# A minibinder at the surface of leucyl/phenylalanyl-tRNA–protein transferase

The starting design is an 82-residue minibinder modelled against leucyl/phenylalanyl-tRNA–protein transferase. All structures and binding outcomes described here are computed, not measured.

Target sequence: MSARFGPEDLLACYRRGVFPMADSRDDPRLFLVDPDFRGILPLDAFHIPKRLKRRVCQDPYRVSFDTAFTRVVEACGEPHDNRPNTWINSPIVNLYSALHRQGFAHSVECWDGDQLVGGLYGVSLGGAFFGESMFSRATDASKIALVHLAARLIDRGYVLLDAQFHNPHLTQFGLIEISRDAFKARLKAALKVGADFHGGSDGPAPDQSIGMSSSGGVSDSVTPAGMSSYSGSSLSGMIARSGSFTGSGAVQRITQMS

Starting design: MEVPILLVSTKTLVKMFEIGKKHGVTLDSDNLKKILEDLEEILSKSDDEEDQQLLEIARFNKDYPEKFKSMLSYAIDEVESR

Co-folded model of the target and the binder:
């Protein structure tokens, strides 16, 4: 007899280095995937191709964090020409939305005016971030979201960015494939790190999140309509109004030109 | 209310491909879709509970061929190296 699978079970899977997938939009079954080789994006060697670096620095989209989490997950589950099947269904959306409300899942949004044109979401545990899925509806939107994610993770002291499978589209960012045993060893170490997605001196306010602050408190400041305000920071010029880096700030944080 | 949870790992994929090899399936990593279709037919004829779990794994992997290509190819290499 199968047990009920809830948010706590999903977190337990991530802690063990195993992740769930659904078979199709209409199939309620969950498959736990434990690959022998895992794709990771090294945060200490994250690469940004020259063309993309210029594009990011132009700030073609407004970037925010955690302002439209469920919309991002749903957008990642929409079929399109290059992905006729999707493993994201309503049970998956509900599970990740519950993790988001508990402070364990986060999103990056790219906006063109009022239009959500790209984004990604993933799970955050200690110093590990598990990249789940991304979508793009405009040129480079998901890649820009990924650059901003990497900048934020570095800034907040994360040590592991998981991409689950090898993905040739991510090799441009320095994706490497490591063995399952190597991944699980890195994960065990990362789980001891006290990183916080909204932590740090200038952490952005979440819109619908429950207690995402790292500073011994609950982050409860939110700008409506998916916009965030930033607190007064000596990082002016690197941080947009939403509390995220500007494109130039994100690139500088990743390259760390010290 | 209860949902079966099936594990997709190299160990389970190797078991699946070993069954295929015993039934005459040619394990060619350039033809993964056909291999999985042949395995689906073979496993669907079995009443064994483990084989029915492997059937569902074969169906799942067939639905996401690009995501599972590396795992499937690796498991084939393991079977062919024995």
């Amino acid at each position: 007899m199968s047990a009920r699978f809830g948010p706590e079970d999903l977190l337990a899977c991530y802690r063990r280095g195993v992740f769930p997938m659904a078979d199709s939009r209409d199939d309620p079954r969950l498959f736990l995937v434990d690959p022998d080789f895992r794709g990771i994006l090294p945060l200490d060697a994250f690469h940004i191709p020259k063309r993309l670096k210029r594009r990011v620095c132009q700030d073609p989209y407004r970037v925010s964090f955690d302002t439209a989490f469920t919309r991002v997950v749903e957008a990642c589950g929409e079929p399109h020409d290059n992905r006729p099947n999707t493993w994201i269904n309503s049970p998956i959306v509900n599970l990740y939305s519950a993790l988001h409300r508990q402070g364990f899942a986060h999103s990056v949004e790219c906006w063109d005016g009022d239009q959500l044109v790209g984004g990604l979401y993933g799970v955050s545990l200690g110093g590990a971030f598990f990249g789940e899925s991304m979508f793009s509806r405009a040129t480079d939107a998901s890649k820009i979201a990924l650059v901003h994610l990497a900048a934020r993770l570095i800034d907040r002291g994360y040590v592991l960015l998981d991409a689950q499978f090898h993905n040739p589209h991510l090799t441009q960012f320095g994706l490497i494939e490591i063995s399952r045993d190597a991944f699980k060893a890195r994960l065990k170490a990362a789980l001891k790190v006290g990183a916080d997605f909204h932590g740090g001196s200038d952490g952005p306010a979440p819109d619908q999140s429950i207690g995402m602050s790292s500073s011994g408190g609950v982050s409860d400041s939110v700008t409506p309509a998916g916009m965030s305000s930033y607190s007064g920071s000596s990082l002016s010029g690197m941080i947009a109004r939403s509390g995220s880096f500007t494109g130039s700030g994100a690139v500088q944080r990743i390259t760390q030109m010290s | 209310m209860e949902v079966p949870i099936l594990l997709v790992s190299t160990k389970t994929l190797v078991k699946m491909f070993e069954i295929g090899k015993k039934h005459g399936v040619t394990l060619d990593s350039d033809n993964l879709k056909k291999i999985l279709e042949d395995l689906e037919e073979i496993l669907s004829k079995s009443d064994d509970e483990e084989d029915q779990q492997l059937l569902e794994i074969a169906r799942f992997n067939k639905d996401y061929p690009e995501k599972f290509k590396s795992m499937l190819s690796y498991a084939i290499d393991e079977v062919e190296s024995r």

The binder's strand pairs with a target strand, Leu6 and Val8 forming backbone hydrogen bonds along target Leu30, Leu32 and Asp34. Phe60, Lys67, Phe68 and Met71, from the binder's third and fourth helices, cover a hydrophobic patch comprising target Met21, Phe31, Val33 and Phe165. At the rim, binder Glu56 forms a salt bridge with target Arg29, while binder Asp63 lies near the like charge of target Asp23.

Each mutant is made from, and compared with, the parent sequence, meaning the best design so far. Residues belong to the binder unless labelled as the target's.

## The paired strand and neighbouring helices

The first mutant changes methionine 1 to glutamine and leucine 6 to isoleucine, which pushes predicted binding downward. Met1 only grazes target Arg4, whereas Leu6 pairs with the target strand and rests on target Phe31. The mutant cannot be placed reliably, so disturbance of the strand is only a possible explanation.

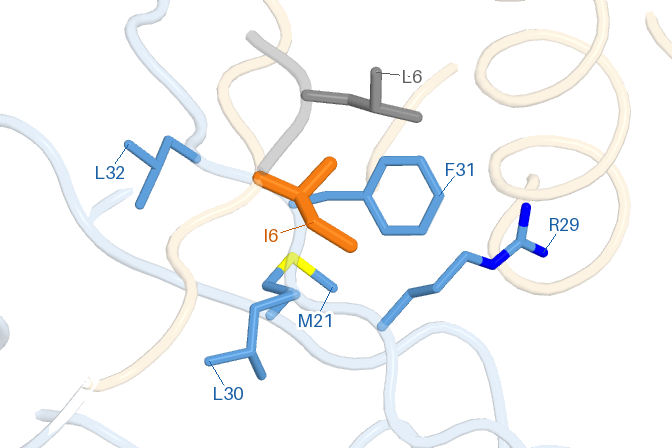
Leucine 6 (gray) to isoleucine (orange), overlaid on the parent pose, with target Met21 and Arg29 to Leu32 in blue. Each close-up shows one of several predicted models, with close polar atoms joined by dashes; a bond that most other predictions lack is treated as absent in the text.

Mutating isoleucine 57 to threonine and tyrosine 74 to tryptophan registers as a drop in computed affinity. In the parent sequence, Ile57 brushes target Phe31 and Tyr74 lies against target Asp36 and Phe37. No dependable complex emerges to show whether the added polarity or the larger ring is responsible.

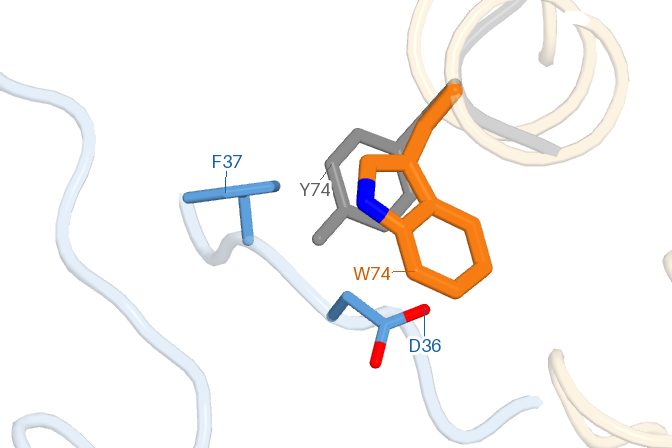
Tyrosine 74 to tryptophan, overlaid on the parent pose beside target Asp36 and Phe37.

With valine 3 to leucine, aspartate 63 to arginine and phenylalanine 68 to glutamine, the binder is expected to stick much as before. Leu3 adds contacts with target Pro28 and Leu30, and Arg63 forms a salt bridge with target Asp23, although it approaches the positive target Arg29. Gln68 keeps target Phe165 but loses target Met21 and Val33. Gains and losses may cancel, and the parent sequence stands.

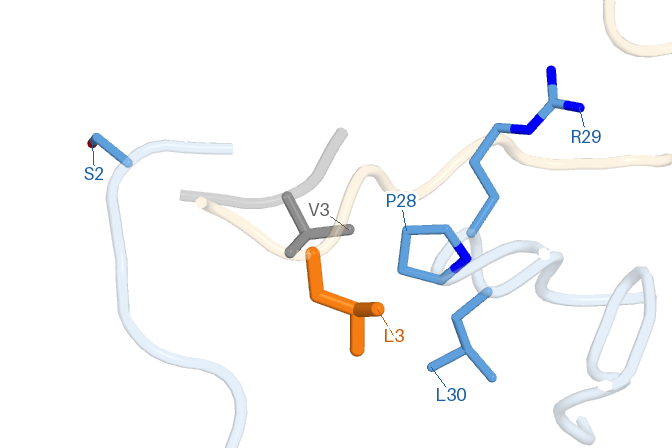
Valine 3 to leucine, near target Pro28, Arg29 and Leu30.

The mutant carrying glutamate 2 to leucine and methionine 71 to leucine is expected to show weaker binding than the parent sequence. Glu2 is peripheral, but Met71 fits against target Val33, Pro35 and Phe165. Branched leucine may suit that site less than flexible methionine, though the mutant's placement is too uncertain to tell.

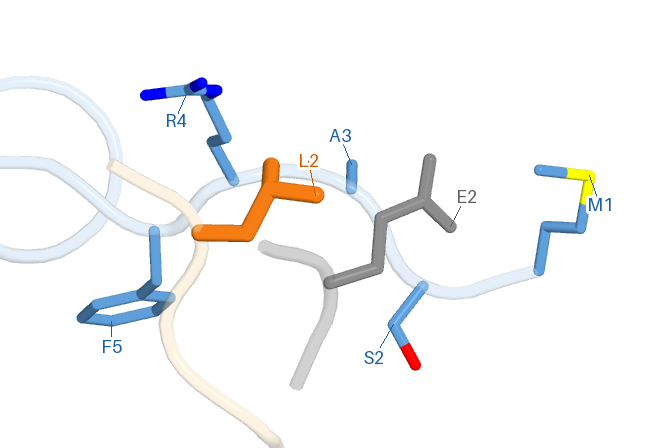
Glutamate 2 to leucine, overlaid on the parent pose near target Ser2, Ala3 and Arg4.

Leucine 6 to tyrosine is predicted to strengthen binding, and is carried forward. Tyr6 preserves the backbone pairing and the contact with target Phe31 while also reaching target Arg29. An aromatic ring offers a broad face to an arginine side chain, which plausibly explains the gain. Nearby, Val3 picks up target Pro91, and Ile5 gains a backbone hydrogen bond to target Met1.

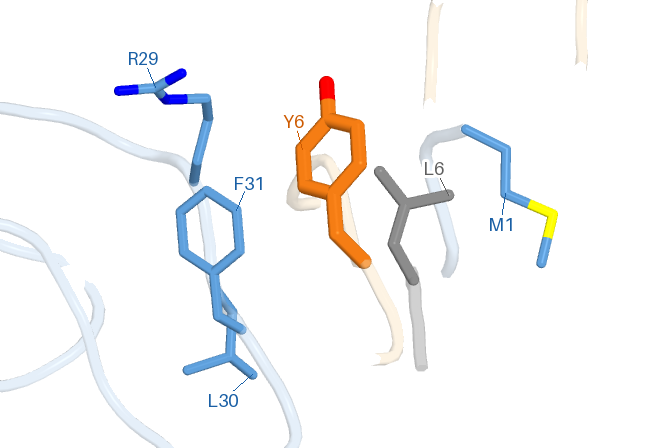
Leucine 6 to tyrosine, beside target Arg29, Leu30 and Phe31.

Combining isoleucine 5 to threonine with serine 70 to lysine gives what looks, as modelled, like a better binder, and both mutations are kept. Thr5 stays on target Phe5, trades target Leu32 for Leu30 and loses the bond to target Met1. On the fourth helix, Lys70 forms a salt bridge with target Glu177, which serine scarcely reaches. This charge pair is a likely contributor, although neither mutation is tested alone.

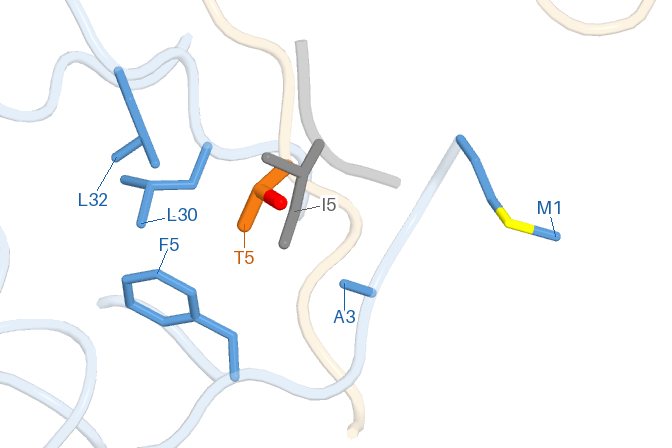
Isoleucine 5 to threonine, among target Phe5, Leu30 and Leu32.

Together, tyrosine 6 to tryptophan, phenylalanine 60 to arginine and lysine 70 to histidine push predicted binding sharply downward. The mutations enlarge the ring beside target Arg29, put a charge where Phe60 covers target Met21 and Phe31, and remove the lysine paired with target Glu177. Any could be costly, and there is no trustworthy structure to separate them.

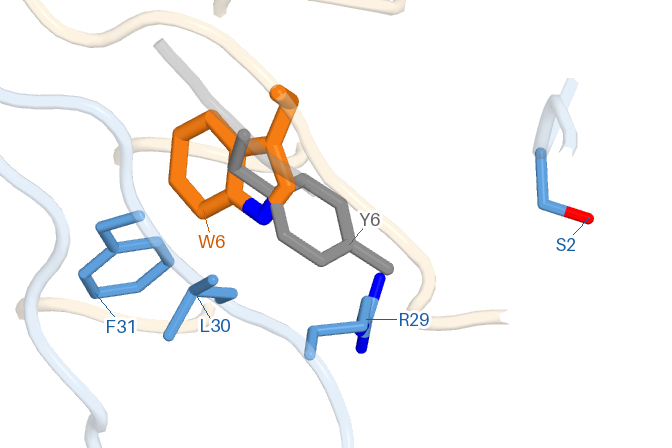
Tyrosine 6 to tryptophan, with target Arg29, Leu30 and Phe31.

## The loops and the interface rim

Serine 9 to asparagine leaves computed affinity about level and is not retained. Either side chain, in the loop after the strand, merely skims target Asp34. A hydrogen bond from Tyr64 to target Asp23 disappears without evident cost.

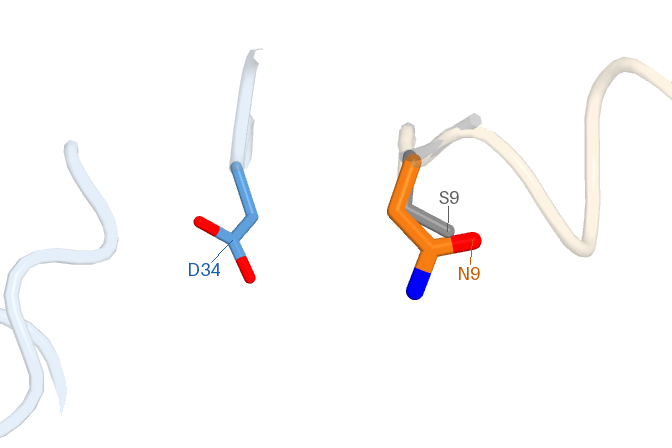
Serine 9 to asparagine, next to target Asp34.

Threonine 5 to isoleucine with tyrosine 64 to glycine is predicted to make the binder stick less tightly. Ile5 recovers its earlier contacts, but Gly64 gives up tyrosine's hold on target Asp23. Phe60 also loses target Met21, and Phe68 loses target Val33, suggesting that the loop tyrosine helps position the flanking helices.

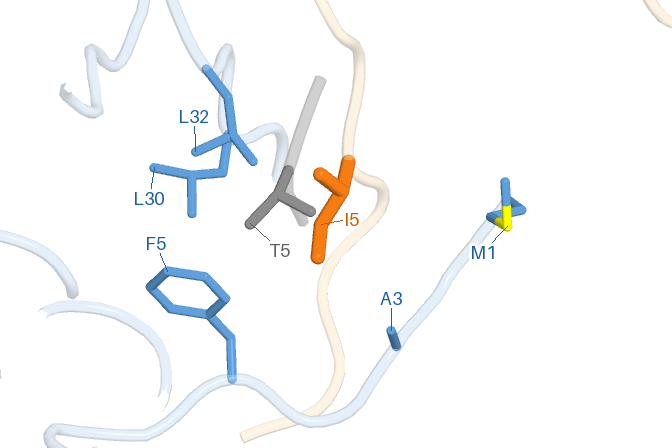
Threonine 5 to isoleucine, among target Met1, Phe5, Leu30 and Leu32.

The glutamate 80 to asparagine mutant is expected to bind on par with the parent sequence, and is set aside. Neither residue, near the end of the fourth helix, makes lasting contact with the target.

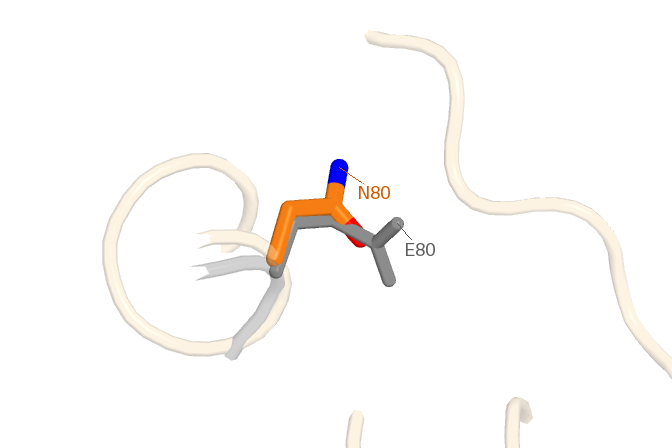
Glutamate 80 to asparagine, with no target residue close enough to draw.

Aspartate 63 to tyrosine with phenylalanine 68 to leucine is predicted to weaken binding. Tyr63 removes the like charge beside target Asp23 and rests against it, but Phe60 and Tyr64 lose contacts with that residue. Leu68, like glutamine earlier, holds target Phe165 without target Met21 or Val33, so spanning this patch may require the larger ring.

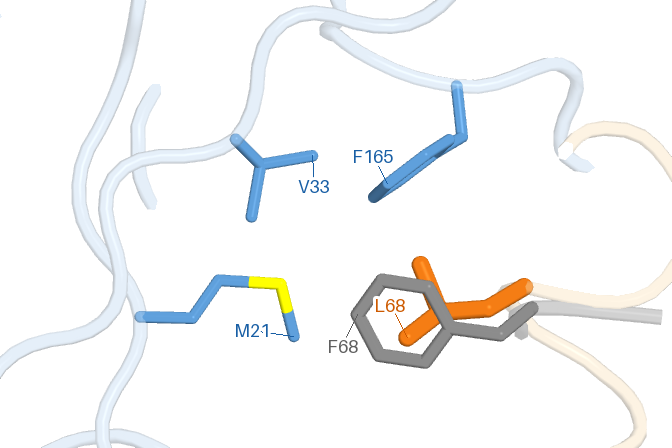
Phenylalanine 68 to leucine, facing target Met21, Val33 and Phe165.

In the model, the valine 3 to phenylalanine mutant looks like neither a better nor a worse binder, and is not adopted. The ring keeps valine's contacts with target Leu30 and Pro91 and adds target Phe5, Pro28, Ile92 and Leu95. The contacts do not explain why this extra packing brings no benefit.

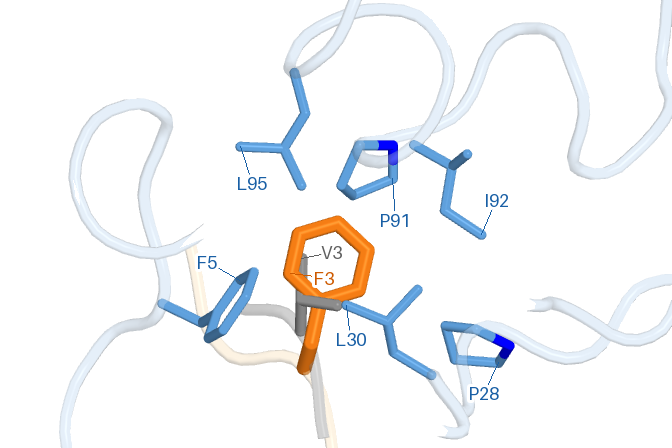
Valine 3 to phenylalanine, among target Phe5, Leu30, Pro91 and Leu95.

Valine 3 to isoleucine, glutamate 56 to glutamine and aspartate 63 to lysine jointly push predicted binding upward, and all enter the parent sequence. Ile3 touches the same residues as valine, and Gln56 replaces the salt bridge to target Arg29 with a hydrogen bond. Lys63 turns a like-charge encounter with target Asp23 into a salt bridge. That reversal is the most persuasive explanation, though it is not isolated, and the earlier Arg63 mutant, which also lacks Phe68, shows no net gain.

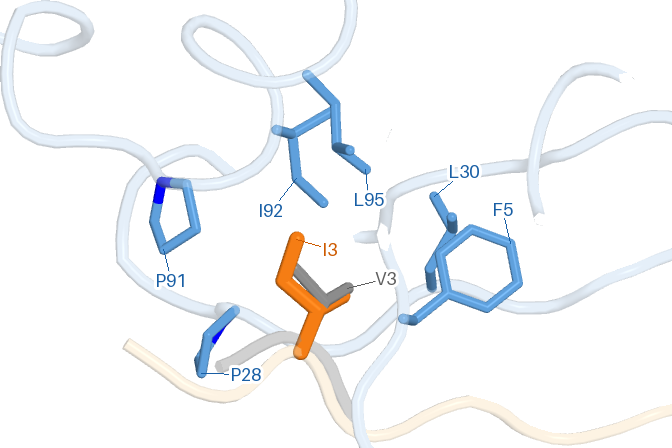
Valine 3 to isoleucine, near target Leu30, Pro91 and Leu95.

## The hydrophobic patch and its borders

Mutating glutamine 53 to isoleucine, phenylalanine 60 to tryptophan and lysine 67 to tryptophan registers as a large fall in computed affinity. Ile53 gains target Arg29, and Trp67 keeps lysine's partners. Trp60 leaves target Met21, reaches target Val33 and hydrogen-bonds to target Asp23, while Tyr64 loses its bonds to that aspartate. The bulky rings may distort an already close fit.

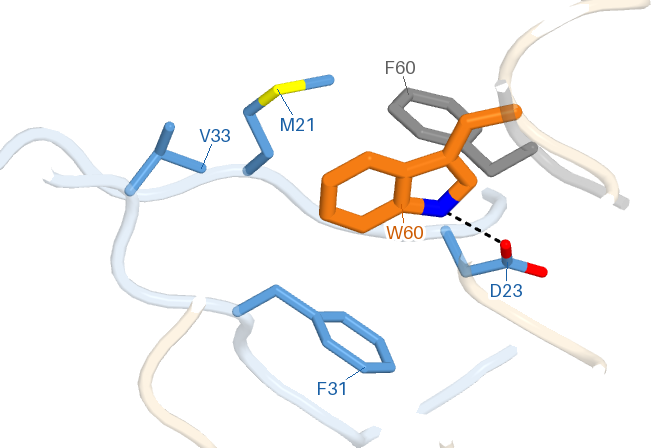
Phenylalanine 60 to tryptophan, with the parent overlaid on the mutant pose, near target Met21, Asp23, Phe31 and Val33.

With valine 8 to glycine, lysine 63 to proline and phenylalanine 68 to glutamate, the binder is predicted to stick far less tightly. No credible arrangement is found, but each mutation has a plausible cost. Glycine removes packing against target Phe31 and Val33, proline forfeits the salt bridge to target Asp23 and may strain the helix, and glutamate brings charge to the hydrophobic patch.

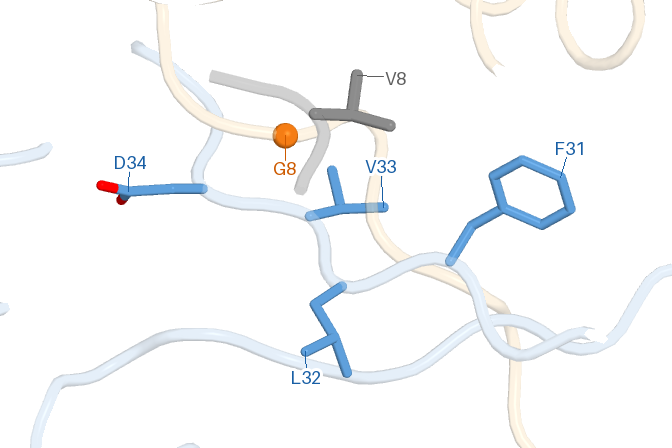
Valine 8 to glycine, overlaid on the parent pose along target Phe31 to Asp34.

The threonine 10 to asparagine mutant is expected to show stronger binding than the parent sequence, and replaces it. In the first helix, Thr10 hydrogen-bonds to target Asp36, whereas Asn10 only brushes target Asp34, Asp36 and Arg180. These local contacts do not explain the gain. It may be indirect, since Gln56 now meets target Phe31 and Tyr74 meets target Phe37.

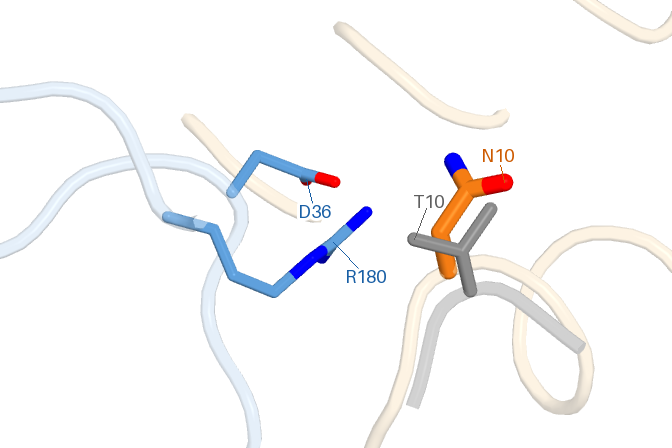
Threonine 10 to asparagine, near target Asp36 and Arg180.

Tyrosine 64 to alanine with lysine 67 to arginine is predicted to weaken binding. Ala64 loses the hydrogen bonds to target Asp23, and Arg67 retains target Met21 but not target Phe165. As in the Gly64 mutant, Phe68 slips off target Val33, again suggesting a supporting role for the tyrosine.

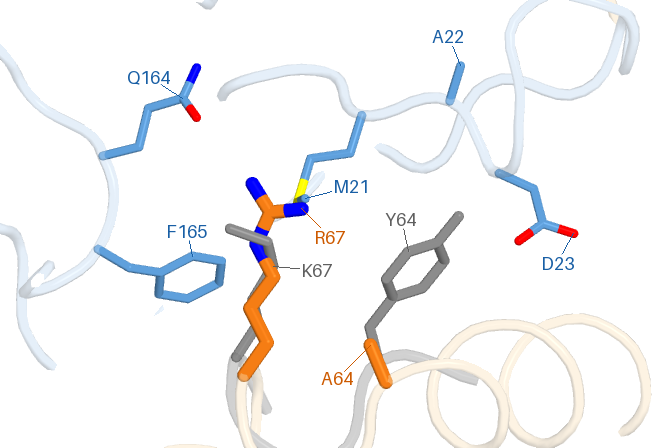
Tyrosine 64 to alanine and lysine 67 to arginine, with target Met21, Asp23 and Phe165.

## The interface as a whole

The best design carries valine 3 to isoleucine, isoleucine 5 to threonine, leucine 6 to tyrosine, threonine 10 to asparagine, glutamate 56 to glutamine, aspartate 63 to lysine and serine 70 to lysine. Its interface is modelled with confidence, and its predicted binding is far better than that of the starting design.

Final design: MEIPTYLVSNKTLVKMFEIGKKHGVTLDSDNLKKILEDLEEILSKSDDEEDQQLLQIARFNKKYPEKFKKMLSYAIDEVESR

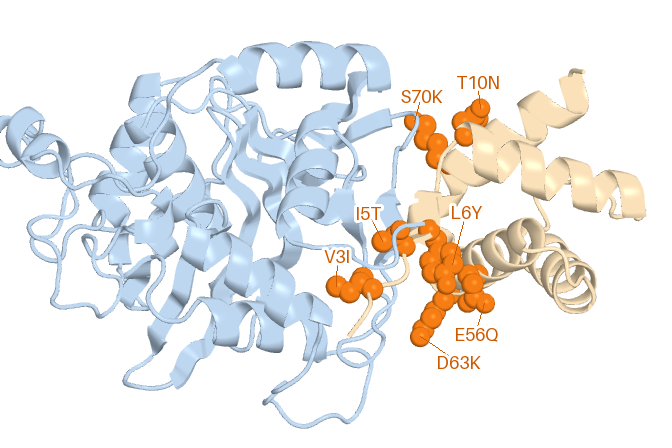
The final complex, with the target pale blue, the binder pale orange and side chains that differ from the start as orange spheres.

The predictions favor a binder that pairs with the target strand through Tyr6 and Val8 and covers the adjacent hydrophobic patch with Phe60, Phe68, Met71 and the aliphatic part of Lys67. Around this core they favor lysines at positions 63 and 70, opposite target Asp23 and Glu177, together with tyrosine at 64 and asparagine at 10. Of the retained mutations, only Tyr6 and Asn10 are supported in isolation.

Extra bulk at position 3 brings no predicted benefit. Although the evidence comes from combined mutations, the predictions argue against charged residues at 60 or 68, tryptophans crowding the patch, and smaller side chains at 8, 64 or 68.